Editing a minibinder against a bacterial diguanylate cyclase

A tryptophan stands out on one helix of this bacterial diguanylate cyclase, beside a patch of alanines bordered by acidic side chains. This is the site for a 66-residue minibinder. Every structure and binding effect described here, however plausible, is computed rather than measured.

Target sequence: MTDVAEHDLTAEIARLRLELDAWKSRAAAAEAAADHDVLTPALNRRGFVAALQRTMAYCQRHGVPAVLLYLDMDGFKGVNDRLGHAAGDAALVAVARLFLANLRESDAVGRMGGDEFALLMLHAGLDEGRAKARQLAEALQTEGFVWQGQKTELGGSFGVRAWDGHTDAEAWLAEADAAMWVRKKGR

Starting binder: SFEVTDEQALSVLEYQMEKRPRRIRAVRIDGNVMRIELVPVDSDSDDDVLTMVLTRKDGRLWLGFE

Here is the predicted structure of the unmutated complex.
């Protein structure tokens, strides 16, 4: 009697554990898809804002620096116009991959829309962010983008803003975007 | 915040108004600080306010957001 009741309960628990594991996997996959860009391996805007919120809380709690880079690609419209939208899409994928390859796992890359990207560096200040922006701008230009045997130069204008007690992710983003705009127009 | 010229501040304001798009809800001046409240043209929510903050100090102009 006890062994039969225990056997029935053990089988039911095993089945429920399998169902819980499957449910957990589906929930994790749905969350990852919700926070990632549909085209590139970067976070989408929603996912990147969530990373900013977590980073600001961490920086406030622990007194750790962080820096935000906002990028507008130069020449992206020209890629679409000359080589078509499939080439433009491939260029965006290549750029996102370049950024991810040149950052640490603790850092984040987001595609904010169109040809705009944002990068978040933890444990880094303004000077480190500026140096990284210069490095990435050089990498974009030297590697460029090759599509069906045609090389096209890529470029970017970066705005760089260290975390300075910001409590609103959108405000920090707008500041980095404004810094990018000012640099772009001052060329 | 970072340093800008008056012309750069106006250019940023125009850019932010076009980007989403947004409209100016209010402009408030308190001493050496001007706050420009931007709201999306398609939003009824007070939670969507982006405030551009301009500070004049020692003959220089500083731009940030809240």
């Amino acid at each position: 009697m006890t062994d039969v009741a225990e056997h029935d309960l053990t089988a039911e628990i095993a089945r429920l554990r399998l169902e819980l594991d499957a449910w957990k996997s589906r929930a994790a996959a749905a969350e990852a898809a919700a926070d990632h860009d549909v085209l590139t391996p970067a976070l989408n805007r929603r996912g990147f804002v969530a990373a900013l919120q977590r980073t600001m809380a961490y920086c406030q709690r622990h007194g750790v620096p962080a820096v935000l880079l906002y990028l507008d690609m130069d020449g992206f419209k020209g890629v679409n116009d000359r080589l078509g939208h499939a080439a433009g899409d491939a260029a965006l994928v290549a750029v996102a991959r370049l950024f991810l390859a040149n950052l640490r796992e603790s850092d984040a890359v987001g595609r904010m829309g169109g040809d705009e990207f944002a990068l978040l560096m933890l444990h880094a200040g303004l000077d480190e962010g500026r140096a990284k922006a210069r490095q990435l701008a050089e990498a974009l230009q030297t590697e460029g983008f090759v599509w069906q045997g045609q090389k096209t130069e890529l470029g970017g204008s970066f705005g760089v803003r260290a975390w300075d007690g910001h409590t609103d992710a959108e405000a920090w983003l707008a500041e980095a975007d404004a810094a990018m705009w000012v640099r772009k127009k001052g060329r | 915040s970072f340093e800008v010229t008056d012309e750069q501040a106006l250019s940023v304001l125009e850019y932010q108004m076009e980007k989403r798009p947004r409209r100016i809800r209010a402009v408030r001046i308190d001493g050496n600080v001007m706050r420009i409240e931007l709201v999306p043209v398609d939003s009824d929510s007070d939670d969507d306010v982006l405030t551009m903050v301009l500070t004049r100090k020692d003959g220089r102009l500083w731009l940030g957001f809240e």

In the starting model, the binder's F2, V12, L50 and F65 cover the target's alanines, S11 and Y15 meet its W181, and K19 pairs with its E116 and D177. Each step edits the running best, initially this design. Residues numbered above 66 always belong to the target.

We begin with F65->L, in the binder's fourth strand, where the phenylalanine lies against A171, A174, E175 and A178. The predicted consequence is weakened binding. The variant cannot be placed confidently on the target, but leucine probably covers this shallow patch less well than a broad ring.

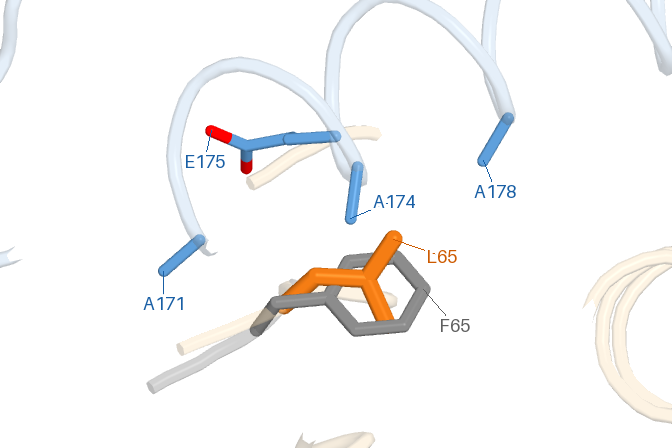
F65->L overlaid on the earlier pose, with the old side chain gray, the new one orange, and target residues A171, A174, E175 and A178 blue. Only one of the repeated predictions is pictured each time, with dashes for its possible hydrogen bonds; the text goes by what most predictions agree on, which may be fewer bonds.

F2->E changes an N-terminal loop residue that rests on R161, E175, A178 and A179. Modelled binding after this edit is sharply reduced, and no reliable pose emerges. Glutamate likely gives up nonpolar contact while bringing a negative charge close to E175.

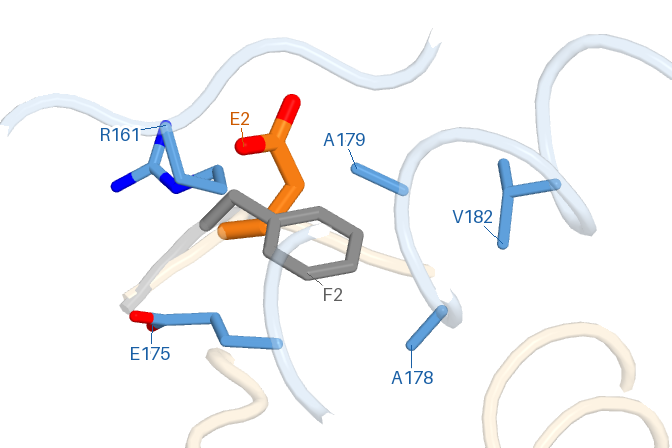
F2->E overlaid on the earlier pose, near target residues R161, E175, A178 and A179.

Q8, in the binder's first helix, touches V182. Here is what Q8->Y does: it lowers predicted affinity. The variant's placement is uncertain, so crowding by the larger, stiffer side chain is only a guess.

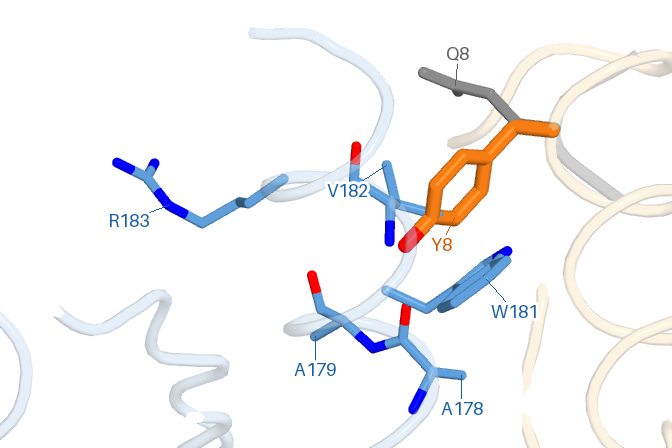
Q8->Y overlaid on the earlier pose, near target residues W181, V182 and R183.

V4->W enlarges a loop residue that only grazes V182. This variant's computed affinity seems far lower than that of the running best. It has no dependable pose, and there may be too little room for an indole at this edge.

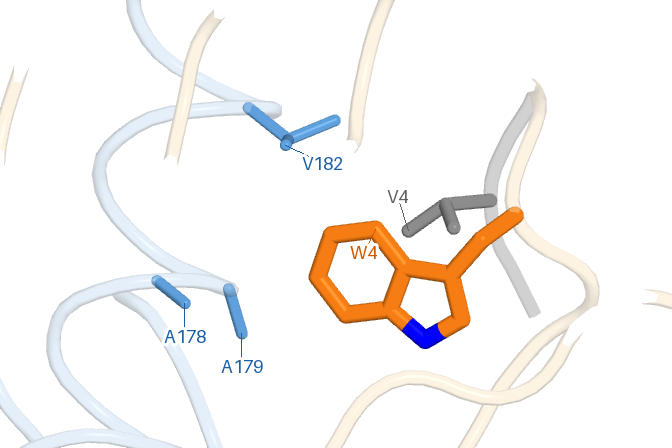
V4->W beside target residues A178, A179 and V182.

F2->M puts a flexible, nonpolar chain in place of the ring lying on R161, E175, A178 and A179. The expected consequence is greatly weakened binding, again without a trustworthy pose. Since methionine is uncharged, repulsion cannot explain both losses at this position, and the ring's shape probably matters.

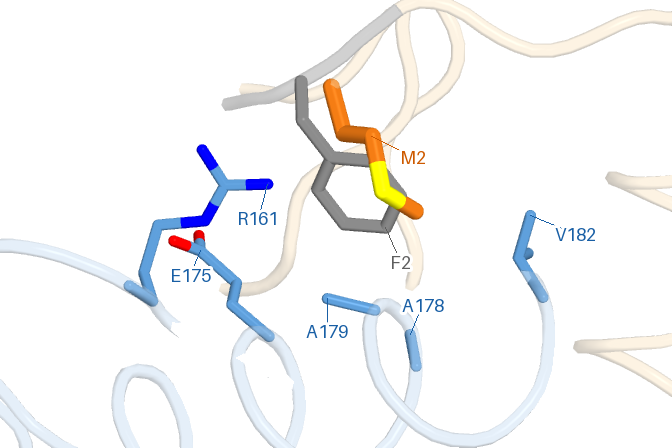
F2->M beside target residues R161, E175, A178 and A179.

F65->N swaps the ring over A171, A174, E175 and A178 for a small amide. Predicted binding is reduced, and the complex is poorly defined. With leucine and asparagine both falling short, this position appears to suit a wide, flat side chain. The starting design is still the running best.

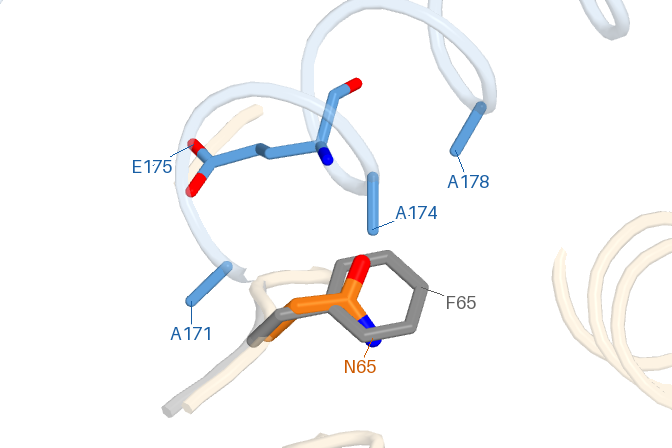
F65->N facing target residues A171, A174, E175 and A178.

Q16->F alters a first-helix residue that makes only glancing contact with A174 and D177. What this edit does is raise predicted affinity greatly, and it is carried forward. F16 settles against A174, D177 and A178. Meanwhile the binder's R20 takes over from K19 the hydrogen bond to Y70 and the salt bridges to E116 and D177. The small alanines plausibly let the ring lie close and bury nonpolar surface, though the exchange of charged partners may also contribute.

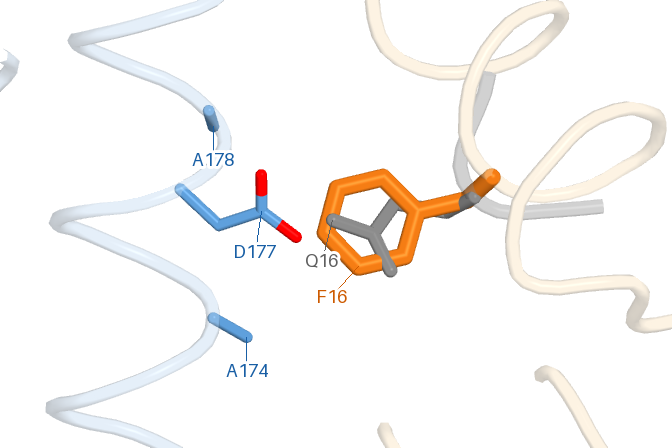
Q16->F facing target residues A174, D177 and A178.

Next door, Y15->I replaces a tyrosine that hydrogen-bonds to D177 and leans on both D177 and W181. The variant's modelled affinity appears far below that of the running best. Isoleucine touches W181 and K185 but leaves D177, and the hydrogen bonds from the S11 backbone to W181 and from R20 to Y70 disappear. Tyrosine likely fits because it offers both a ring for the tryptophan and a hydroxyl for the aspartate.

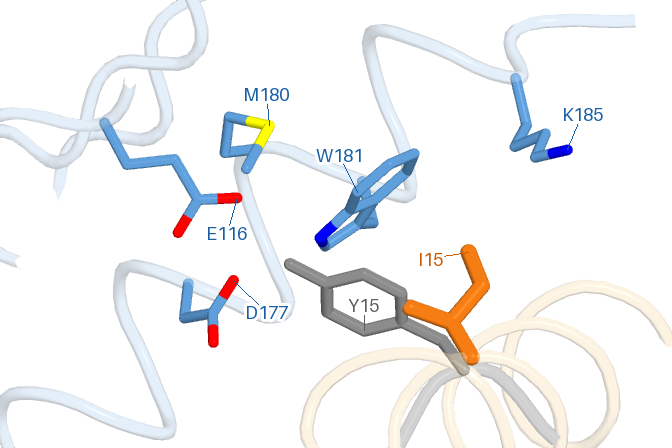
Y15->I among target residues D177, M180, W181 and K185.

S1->M changes the binder's first residue, whose backbone hydrogen-bonds to R161 and E175. The predicted consequence is strengthened binding, so M1 joins F16 in the running best. Methionine makes the same backbone bonds, and the contacts do not explain the gain.

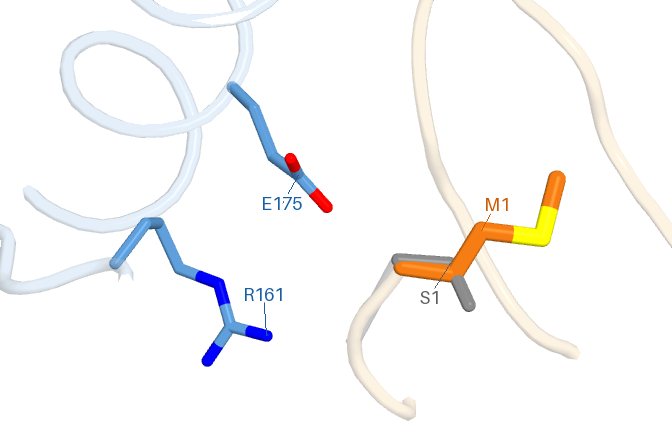
S1->M beside target residues R161 and E175.

V12->L lengthens a first-helix side chain seated on A178. Computed binding after the edit is much reduced. Leucine reaches W181 and V182 as well as A178, but the S11 backbone bond to W181 is lost. K19 also reclaims the salt bridges from R20 and bonds to Y70 again. The extra bulk may nudge the helix out of place, a reminder that touching more residues need not mean fitting better.

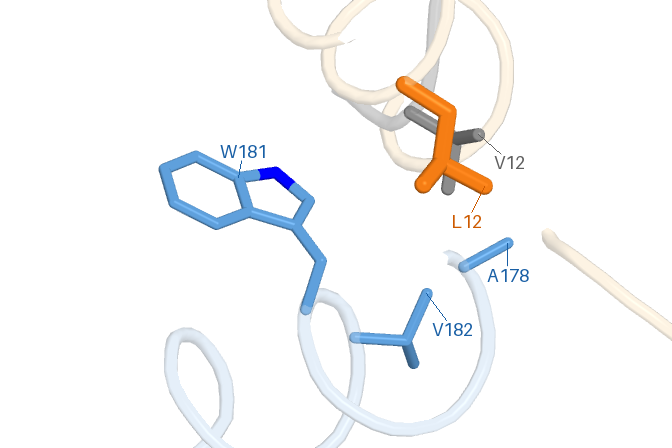
V12->L facing target residues A178, W181 and V182.

M34, in the second strand, has no lasting contact with the target. Here is what M34->E does: it raises predicted affinity, and the edit is kept. E34 makes no lasting contact either, although the M1 backbone gains a hydrogen bond to D164. The effect is presumably indirect, and its cause is unclear.

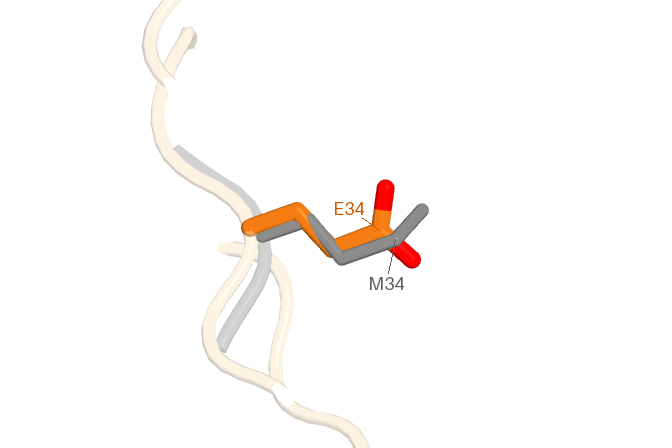
M34->E, with no target residue near enough to draw.

L63->M edits a fourth-strand residue that brushes E175 and A178. The variant's computed affinity seems about the same as that of the running best, so leucine stays. Methionine brushes the same residues, suggesting that a similar nonpolar chain can do the job.

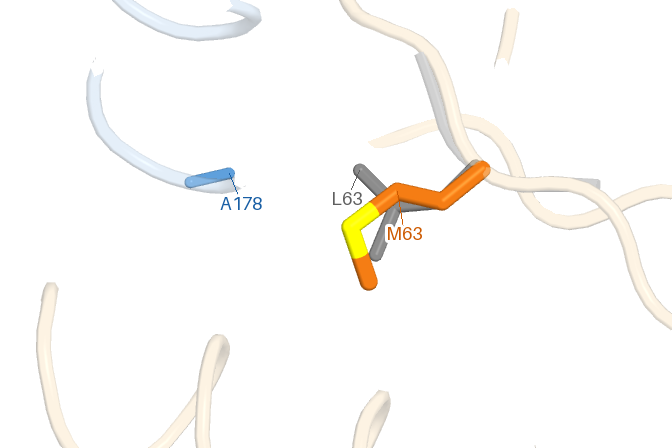
L63->M near target residue A178.

In the same strand, R60->K changes a residue with no stable partner on the target. The predicted consequence is roughly preserved binding, and the edit is not kept. Lysine retains the charge and also finds no partner, which probably explains the small difference.

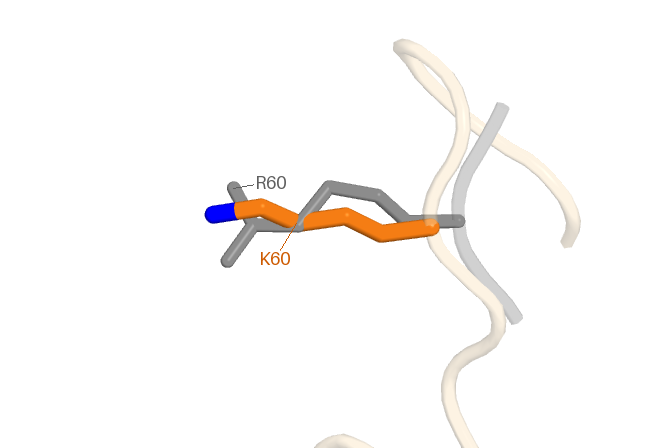
R60->K, with no target residue in drawing range.

L63->E introduces an acid where leucine lightly meets E175 and A178. Modelled binding is severely reduced, with no convincing pose. Given that methionine is tolerated, the likely trouble is charge, which could repel E175 or disturb the binder's own packing. Even a residue with little contact can have strict chemical needs.

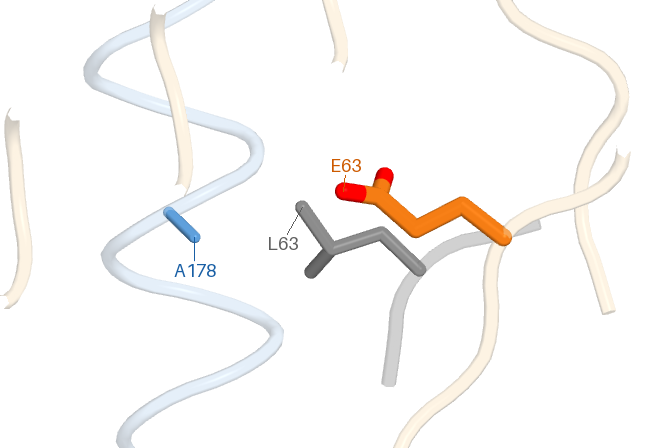
L63->E near target residue A178.

T51, in the third strand, does not consistently touch the target. What T51->V does is leave predicted affinity about unchanged, so threonine remains. Valine has a similar shape and makes no steady contact either, so the hydroxyl appears unimportant to the interface.

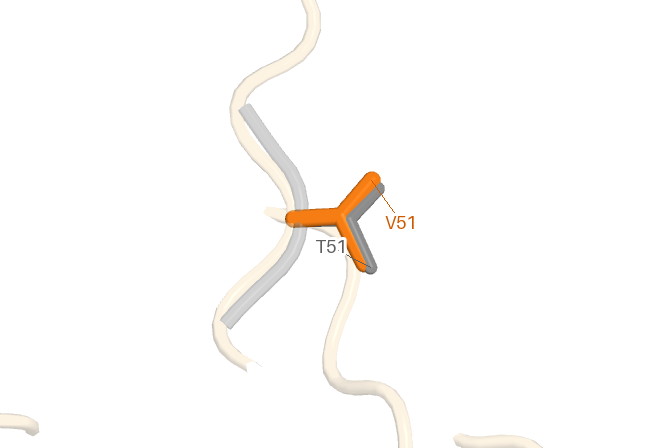
T51->V, with no target residue close enough to show.

R20->K changes the loop residue that now forms salt bridges with E116 and D177. The variant's expected affinity seems level with that of the running best, and arginine stays. Lysine keeps both bridges and adds a hydrogen bond to Y70, while the M1 backbone loses its bond to D164. Either positive side chain apparently suits this acidic pair.

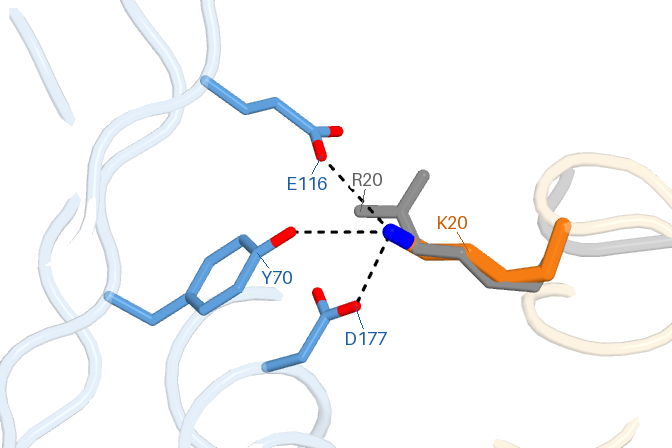
R20->K facing target residues Y70, E116 and D177.

The best design overall carries S1->M, Q16->F and M34->E. It is predicted to bind far better than the start, with a confidently modelled interface.

Final binder: MFEVTDEQALSVLEYFMEKRPRRIRAVRIDGNVERIELVPVDSDSDDDVLTMVLTRKDGRLWLGFE

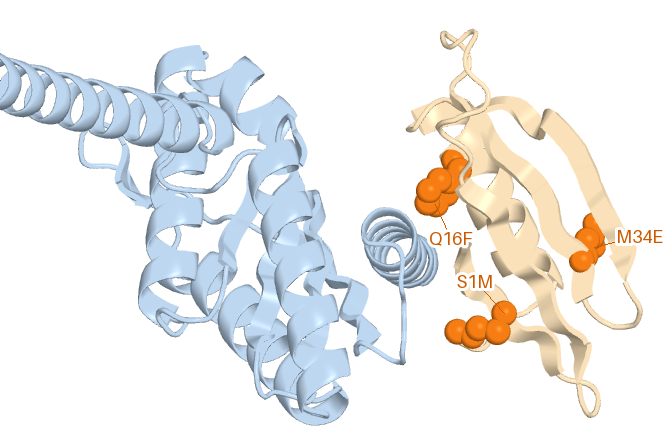
The final complex, with the target pale blue, the binder pale orange, and the changed side chains M1, F16 and E34 as orange spheres.

For this target, the predictions favor broad aromatic rings over the alanine patch, with phenylalanine at binder positions 2, 16 and 65. They favor tyrosine at 15 to engage both D177 and W181, compact valine at 12 against A178, and arginine or lysine at 20 for E116 and D177. Q8 on V182, S11 on W181, L50 on A174 and the backbone of residue 1 complete the interface, with leucine or methionine at 63 alongside. M1 and E34 are also preferred, for less obvious reasons. The predictions argue against trading the rings at 2, 15 and 65 for nonaromatic side chains, adding bulk at 4, 8 or 12, and placing an acid near E175 at 2 or 63.